Researcher: The target is UPF0235 protein COY05_03170, from unclassified Candidatus Peregrinibacteria: MTIDKKIIKISIPSSGYLRIKVIPKSQRTEITEILDDKENGPTYKIKIAAPAEKGKANATLIKFLSKELKIQTEKISIISGKTEHLKLVKISA

The starting antibody Fv is: VH: QVQLQQPGTELVKPGASVKLSCKASGYTFTKYYMHWVKQRPGQGLEWIGHIKVGNDNTNYNEKFKRMATLTVDKSSSTAYMQLSSLTSEDSAVYYCARGLLPLPGAMAYWGQGTSVTVSS VL: EIQMTQTTSSLSASLGDRVTISCRASQDIRMHLNWYQQKPDGTVKLLIYYAELLGSGVPSRFSGSGSGTDYSLTISNLEQEDIATYFCQQGYELPLTFGGGTKLEIK

Where does it sit?

Modeller: On target strands carrying Y17, R19, S80, L86 and L88, and on neighbouring loops. HC CDR3 and LC CDR2 supply the main contacts. Numbering is sequential along each chain, and residues without HC or LC are the target's. All structures and binding effects here are computed, not measured.

Researcher: The first trial combines HC K52→D, HC A108→S and LC Y50→F. HC K52 grazes E84, HC A108 makes no lasting contact, and LC Y50 rests against Y17 and I79. Which way does predicted binding move?

Modeller: Downward, with no reliable pose. Aspartate may repel E84, but its effect isn't isolated.

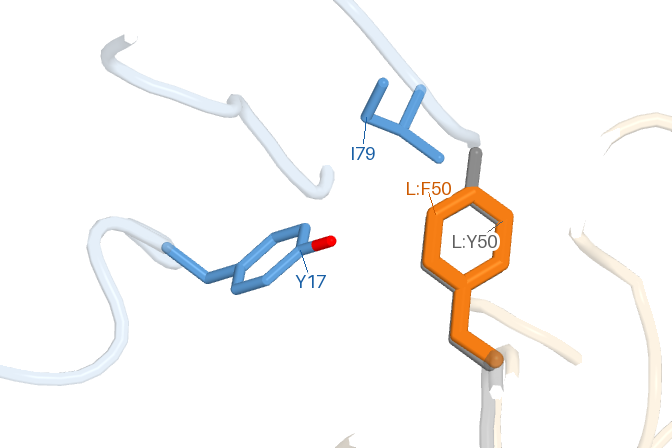
LC Y50→F beside Y17 and I79, with the old side chain gray, the new orange and target residues blue. Here and below, any dashes link polar atoms that lie close in one sampled model; only those that persist from model to model count as bonds in the text.

Researcher: Take HC Y32→P, HC L101→F, LC E52→N and LC S56→K. HC Y32 and LC S56 brush E39. HC L101 touches L86, and its backbone hydrogen-bonds to R19. LC E52 lies against Y17, hydrogen-bonds to it and salt-bridges K90. Are these likely to harm binding?

Modeller: Yes, severely, and the placement becomes uncertain. Losing the charge facing K90 could contribute.

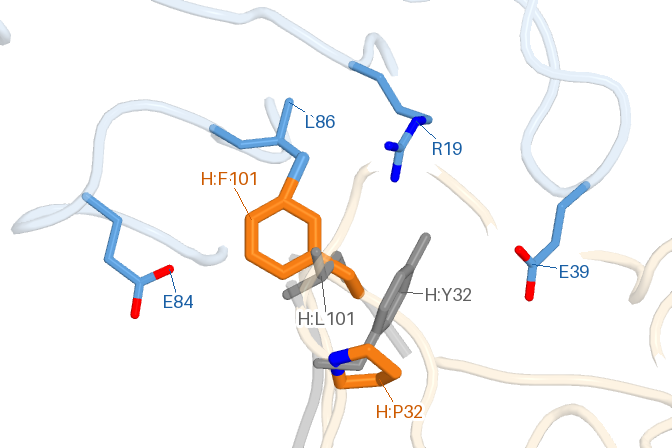
HC L101→F and HC Y32→P with R19, E39, E84 and L86.

Researcher: HC P102 nestles against L86, K87 and L88, its backbone hydrogen-bonded to S80. Describe predicted affinity after HC P102→T, LC Y50→W and LC S56→H.

Modeller: It falls steeply, without a dependable pose. Proline's ring may both fill that spot and hold the backbone in position.

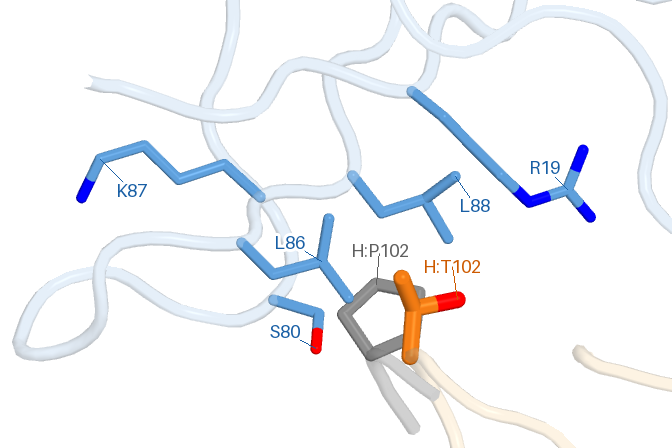
HC P102→T with R19, S80 and L86–L88.

Researcher: I can only fund predicted improvements. Do HC Y32→R, HC L100→H and LC E52→W qualify? HC L100 just reaches E39 and N40.

Modeller: They don't; predicted binding drops sharply and the docking is unresolved. Tryptophan cannot replace the salt bridge to K90, one possible cause.

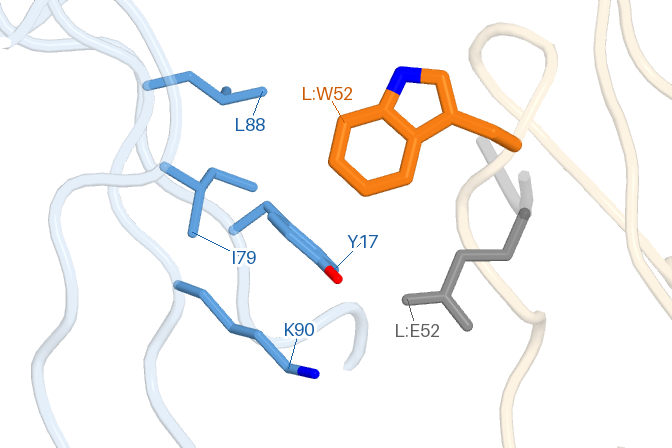
LC E52→W with Y17, I79, L88 and K90.

Researcher: How does HC L100→K alone, at that loose contact with E39 and N40, affect the modelled bound state?

Modeller: It is stabilised, making this the current lead. Lysine hydrogen-bonds to N40. A long, positive side chain probably suits this polar, acidic patch better than leucine.

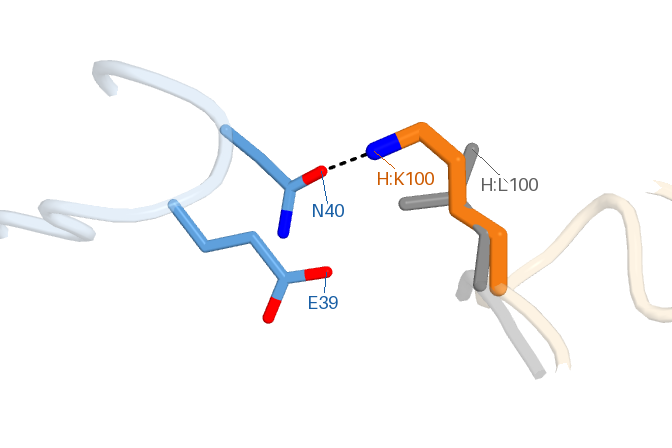
HC L100→K with E39 and N40.

Researcher: Consider HC K52→R, HC P104→K, HC A106→V and LC Y50→H. None of those HC residues has a persistent contact in the current lead; LC Y50 meets Y17 and I79. Is the prediction better, worse or the same?

Modeller: Better, and all four carry forward. HC R52 and HC K104 salt-bridge E84, LC H50 preserves the ring packing, and HC V106 makes no stable contact. Charge pairing plausibly helps, though no mutation can take sole credit.

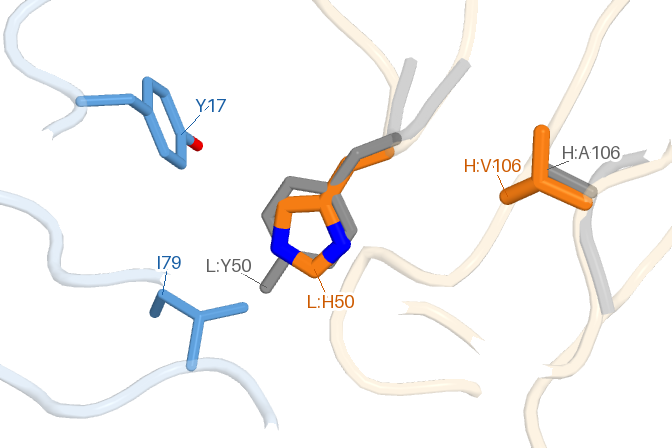
LC Y50→H and HC A106→V with Y17 and I79.

Researcher: LC L53 leans on Y17. Where does LC L53→Y send predicted binding?

Modeller: Far downward, with no trustworthy pose. This mutation stands alone, so the loss is its own; the larger ring probably crowds the space beside Y17.

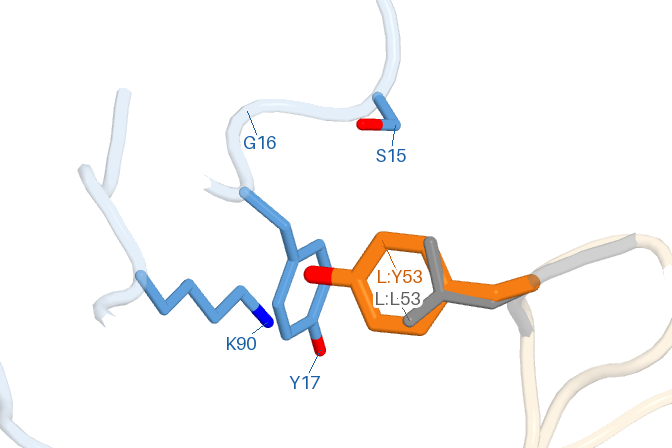
LC L53→Y laid onto the earlier pose, with S15, G16, Y17 and K90.

Researcher: Are HC K100→T, LC M31→K and LC E93→D likely to be harmful? HC K100 bonds to N40, LC M31 skims Y17 and K90, and LC E93 has no regular partner.

Modeller: Yes, likely harmful. HC T100 loses the N40 bond and only grazes E39, presumably being too short. LC K31 brushes Y17, LC D93 remains unengaged, and HC R52 loses its bridge to E84.

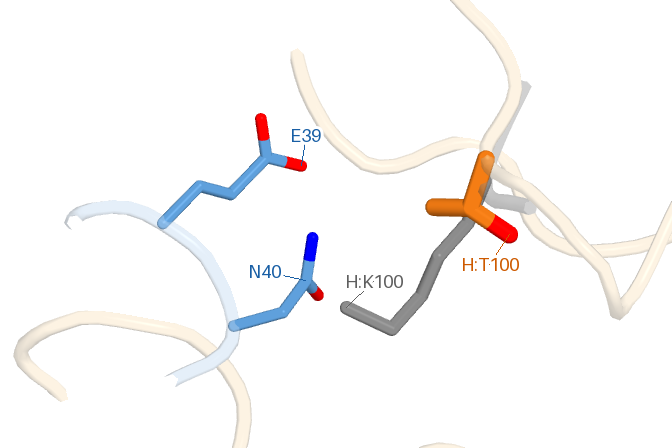
HC K100→T with E39 and N40.

Researcher: What happens to predicted affinity with HC K100→L, HC P102→F and LC H32→L? These sites hold N40, contact S80 and L86–L88, and skim I79, respectively.

Modeller: It plunges, and no pose is convincing. Leucine undoes an earlier gain, while phenylalanine may not fit proline's niche.

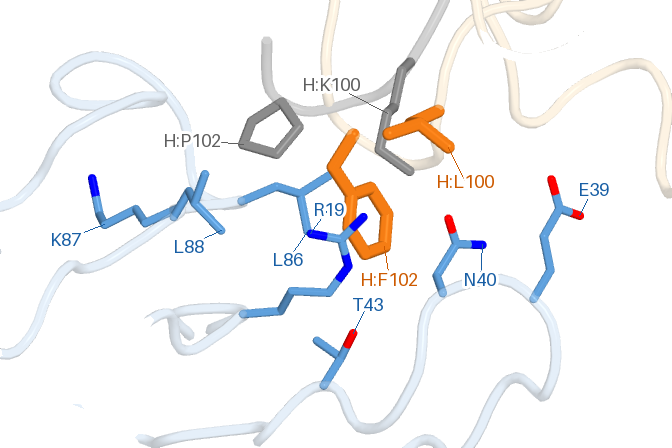
HC P102→F and HC K100→L with target residues including N40 and L86–L88.

Researcher: HC L103 sits against S80 and L88, LC H50 against Y17 and I79, and LC S56 near E39. Do HC L103→Y, LC H50→W and LC S56→N earn a place in my budget?

Modeller: They don't; expected binding goes far down, leaving the orientation unclear. The bigger rings may overfill their sites.

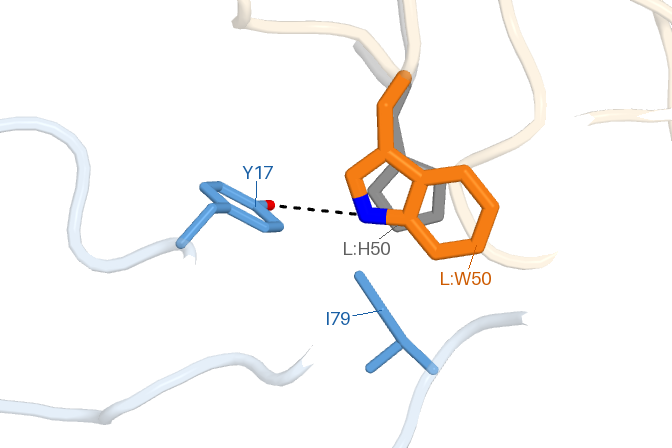
LC H50→W with Y17 and I79.

Researcher: How do HC Y32→V, HC K100→N, HC L101→E and HC L103→R affect the modelled complex? The old residues meet E39, N40, R19, and S80 with L88, respectively.

Modeller: It is strongly destabilised, with no credible placement. Charges beside the hydrophobic L86 and L88 could be costly to bury.

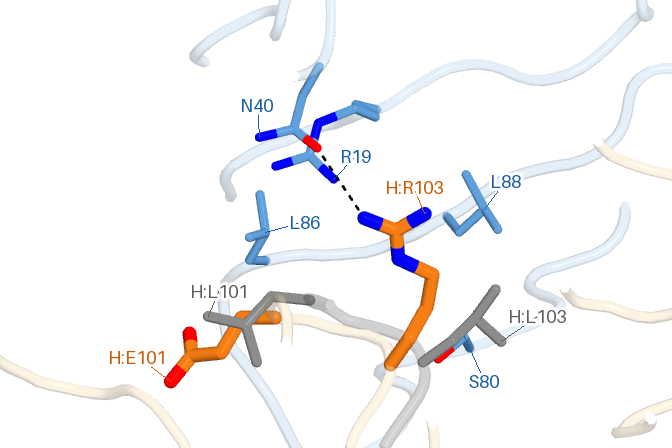
HC L103→R and HC L101→E with R19, N40, S80, L86 and L88.

Researcher: How do HC K31→S, HC L101→P and LC L33→V compare with the current lead? Of these sites, only HC L101 makes consistent contact, through its backbone to R19.

Modeller: Better in the prediction, so this becomes the current lead. HC P101 keeps that bond, the other two remain unengaged, and HC K100 gains a salt bridge to E39. Proline may stiffen the loop favourably, though the three mutations aren't separated.

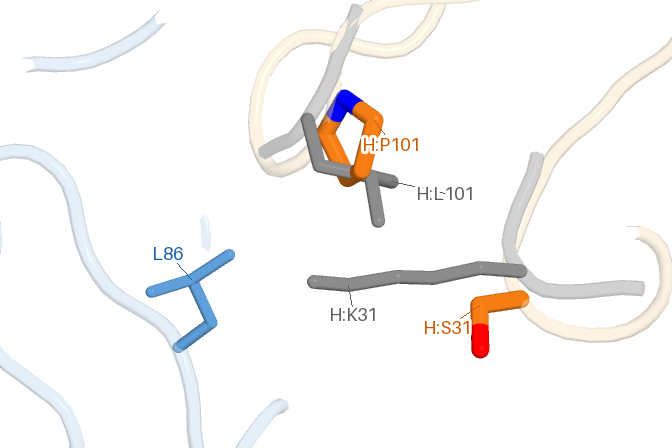
HC L101→P and HC K31→S with L86.

Researcher: In what direction do HC P102→F, LC R30→E and LC M31→Y move predicted binding? HC P102 holds S80 and L86–L88, LC R30 has no lasting contact, and LC M31 grazes Y17 and K90.

Modeller: Steeply downward, without a settled pose. Replacing HC P102 is again a reasonable suspect.

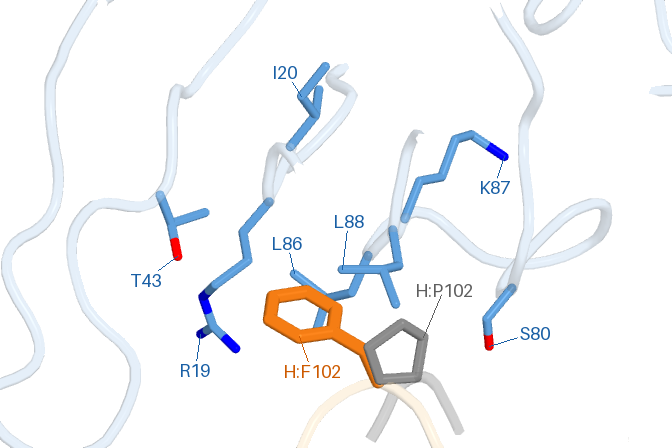
HC P102→F with target residues including S80 and L86–L88.

Researcher: Is LC E52→S, at the contact with Y17 and K90, likely to hurt binding?

Modeller: Yes, likely harmful. Serine keeps none of those contacts. Glutamate apparently provides both the reach for Y17 and the charge for K90.

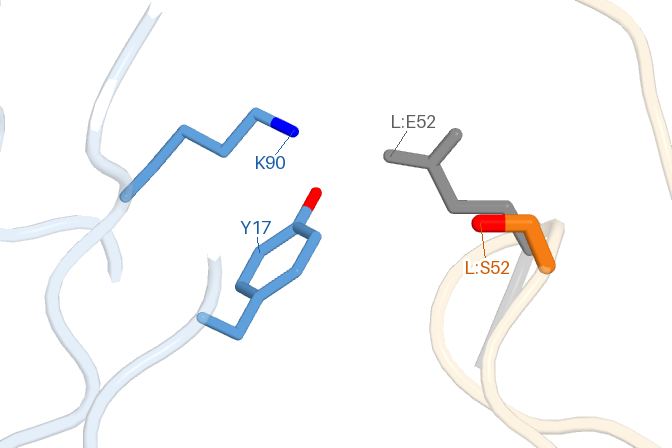
LC E52→S with Y17 and K90.

Researcher: Describe predicted affinity for HC R98→Y, HC P101→W, HC L103→I and LC E52→N. HC R98 salt-bridges E39; the others engage R19, S80 with L88, and Y17 with K90.

Modeller: It falls heavily, and the pose is indeterminate. Removing charged partners for both E39 and K90 may explain much of that.

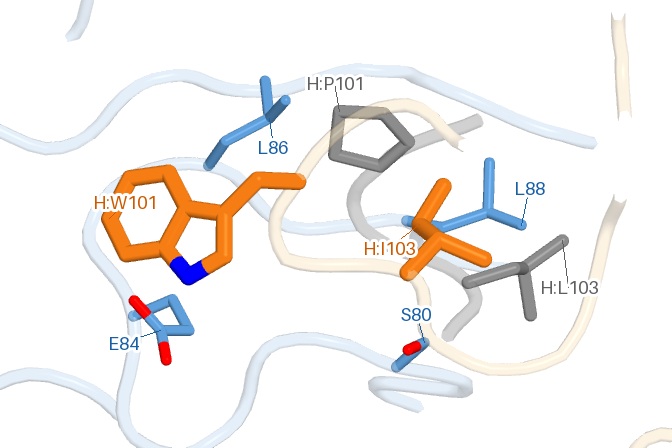
HC P101→W and HC L103→I laid onto the earlier pose, with S80, E84, L86 and L88.

Researcher: Do HC R52→L, HC K100→V, LC E52→D and LC L53→I qualify for funding? The HC residues pair with E84 and with E39 and N40; the LC residues meet Y17, with LC E52 also bridging K90.

Modeller: They don't; predicted binding is much weaker, with no secure placement. Leucine and valine cannot pair with acids, which could mask whether the conservative LC mutations are tolerable.

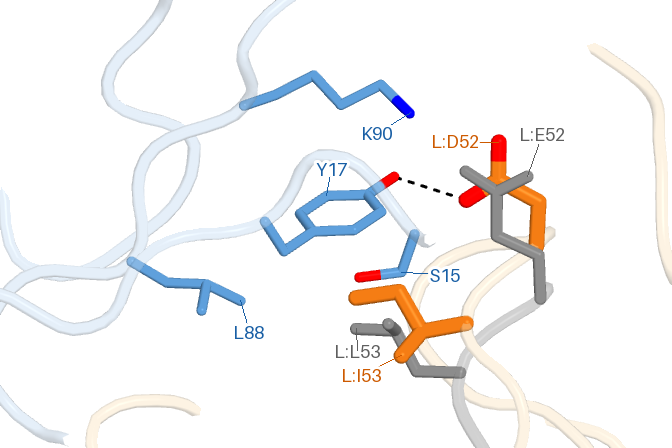
LC E52→D and LC L53→I with S15, Y17, L88 and K90.

Researcher: How do HC P102→T, LC H50→Y, LC E52→Y and LC S56→G affect the modelled bound state? They replace contacts with S80 and L86–L88, Y17 and I79, Y17 and K90, and, faintly, E39.

Modeller: It is greatly destabilised and its geometry uncertain. Tyrosine at LC 50 packed in earlier designs, so losing HC P102 and LC E52 seems the likelier cause.

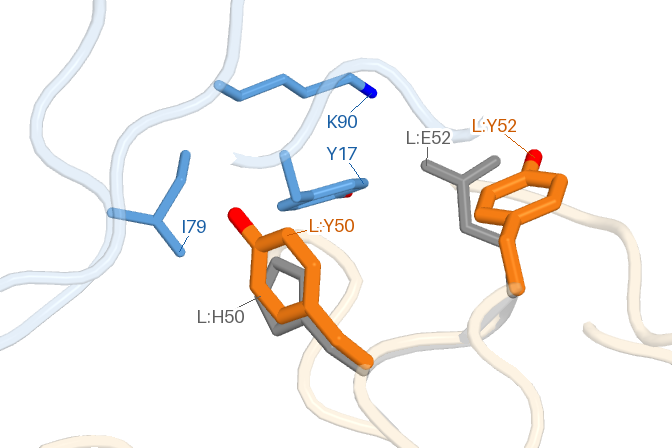
LC E52→Y and LC H50→Y laid onto the earlier pose, with Y17, I79 and K90.

Researcher: Which design is best overall?

Modeller: The current lead, predicted to bind far better than the start, with a confidently modelled interface. It carries HC K31→S, K52→R, L100→K, L101→P, P104→K and A106→V, plus LC L33→V and Y50→H: VH: QVQLQQPGTELVKPGASVKLSCKASGYTFTSYYMHWVKQRPGQGLEWIGHIRVGNDNTNYNEKFKRMATLTVDKSSSTAYMQLSSLTSEDSAVYYCARGKPPLKGVMAYWGQGTSVTVSS VL: EIQMTQTTSSLSASLGDRVTISCRASQDIRMHVNWYQQKPDGTVKLLIYHAELLGSGVPSRFSGSGSGTDYSLTISNLEQEDIATYFCQQGYELPLTFGGGTKLEIK

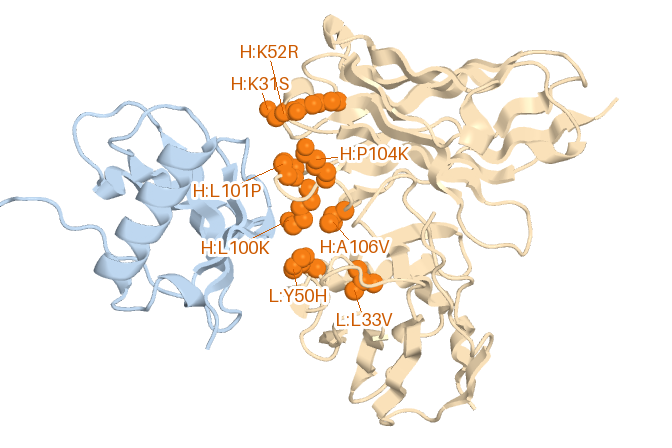
The final complex, with the target pale blue, the binder pale orange and side chains differing from the start as orange spheres.

Researcher: What does this target want?

Modeller: The predictions favour a compact nonpolar centre flanked by complementary charges. HC P101 and HC P102 offer backbone bonds to R19 and S80, while HC P102 and HC L103 cover the patch around L88. Long, positive side chains suit the acidic loops: HC R98 and HC K100 at E39, the latter also reaching N40, and HC R52 at E84. HC K104's bridge does not persist in the final model. HC Y109 also rests on E39.

Around Y17, the predictions favour a modest ring at LC 50, glutamate at LC 52 to reach K90 too, and leucine at LC 53. They argue most directly against serine at LC 52 and tyrosine at LC 53. Replacing HC P102 or HC L103, or putting tryptophan at LC 50, also looks risky, though that evidence comes only from combined mutations.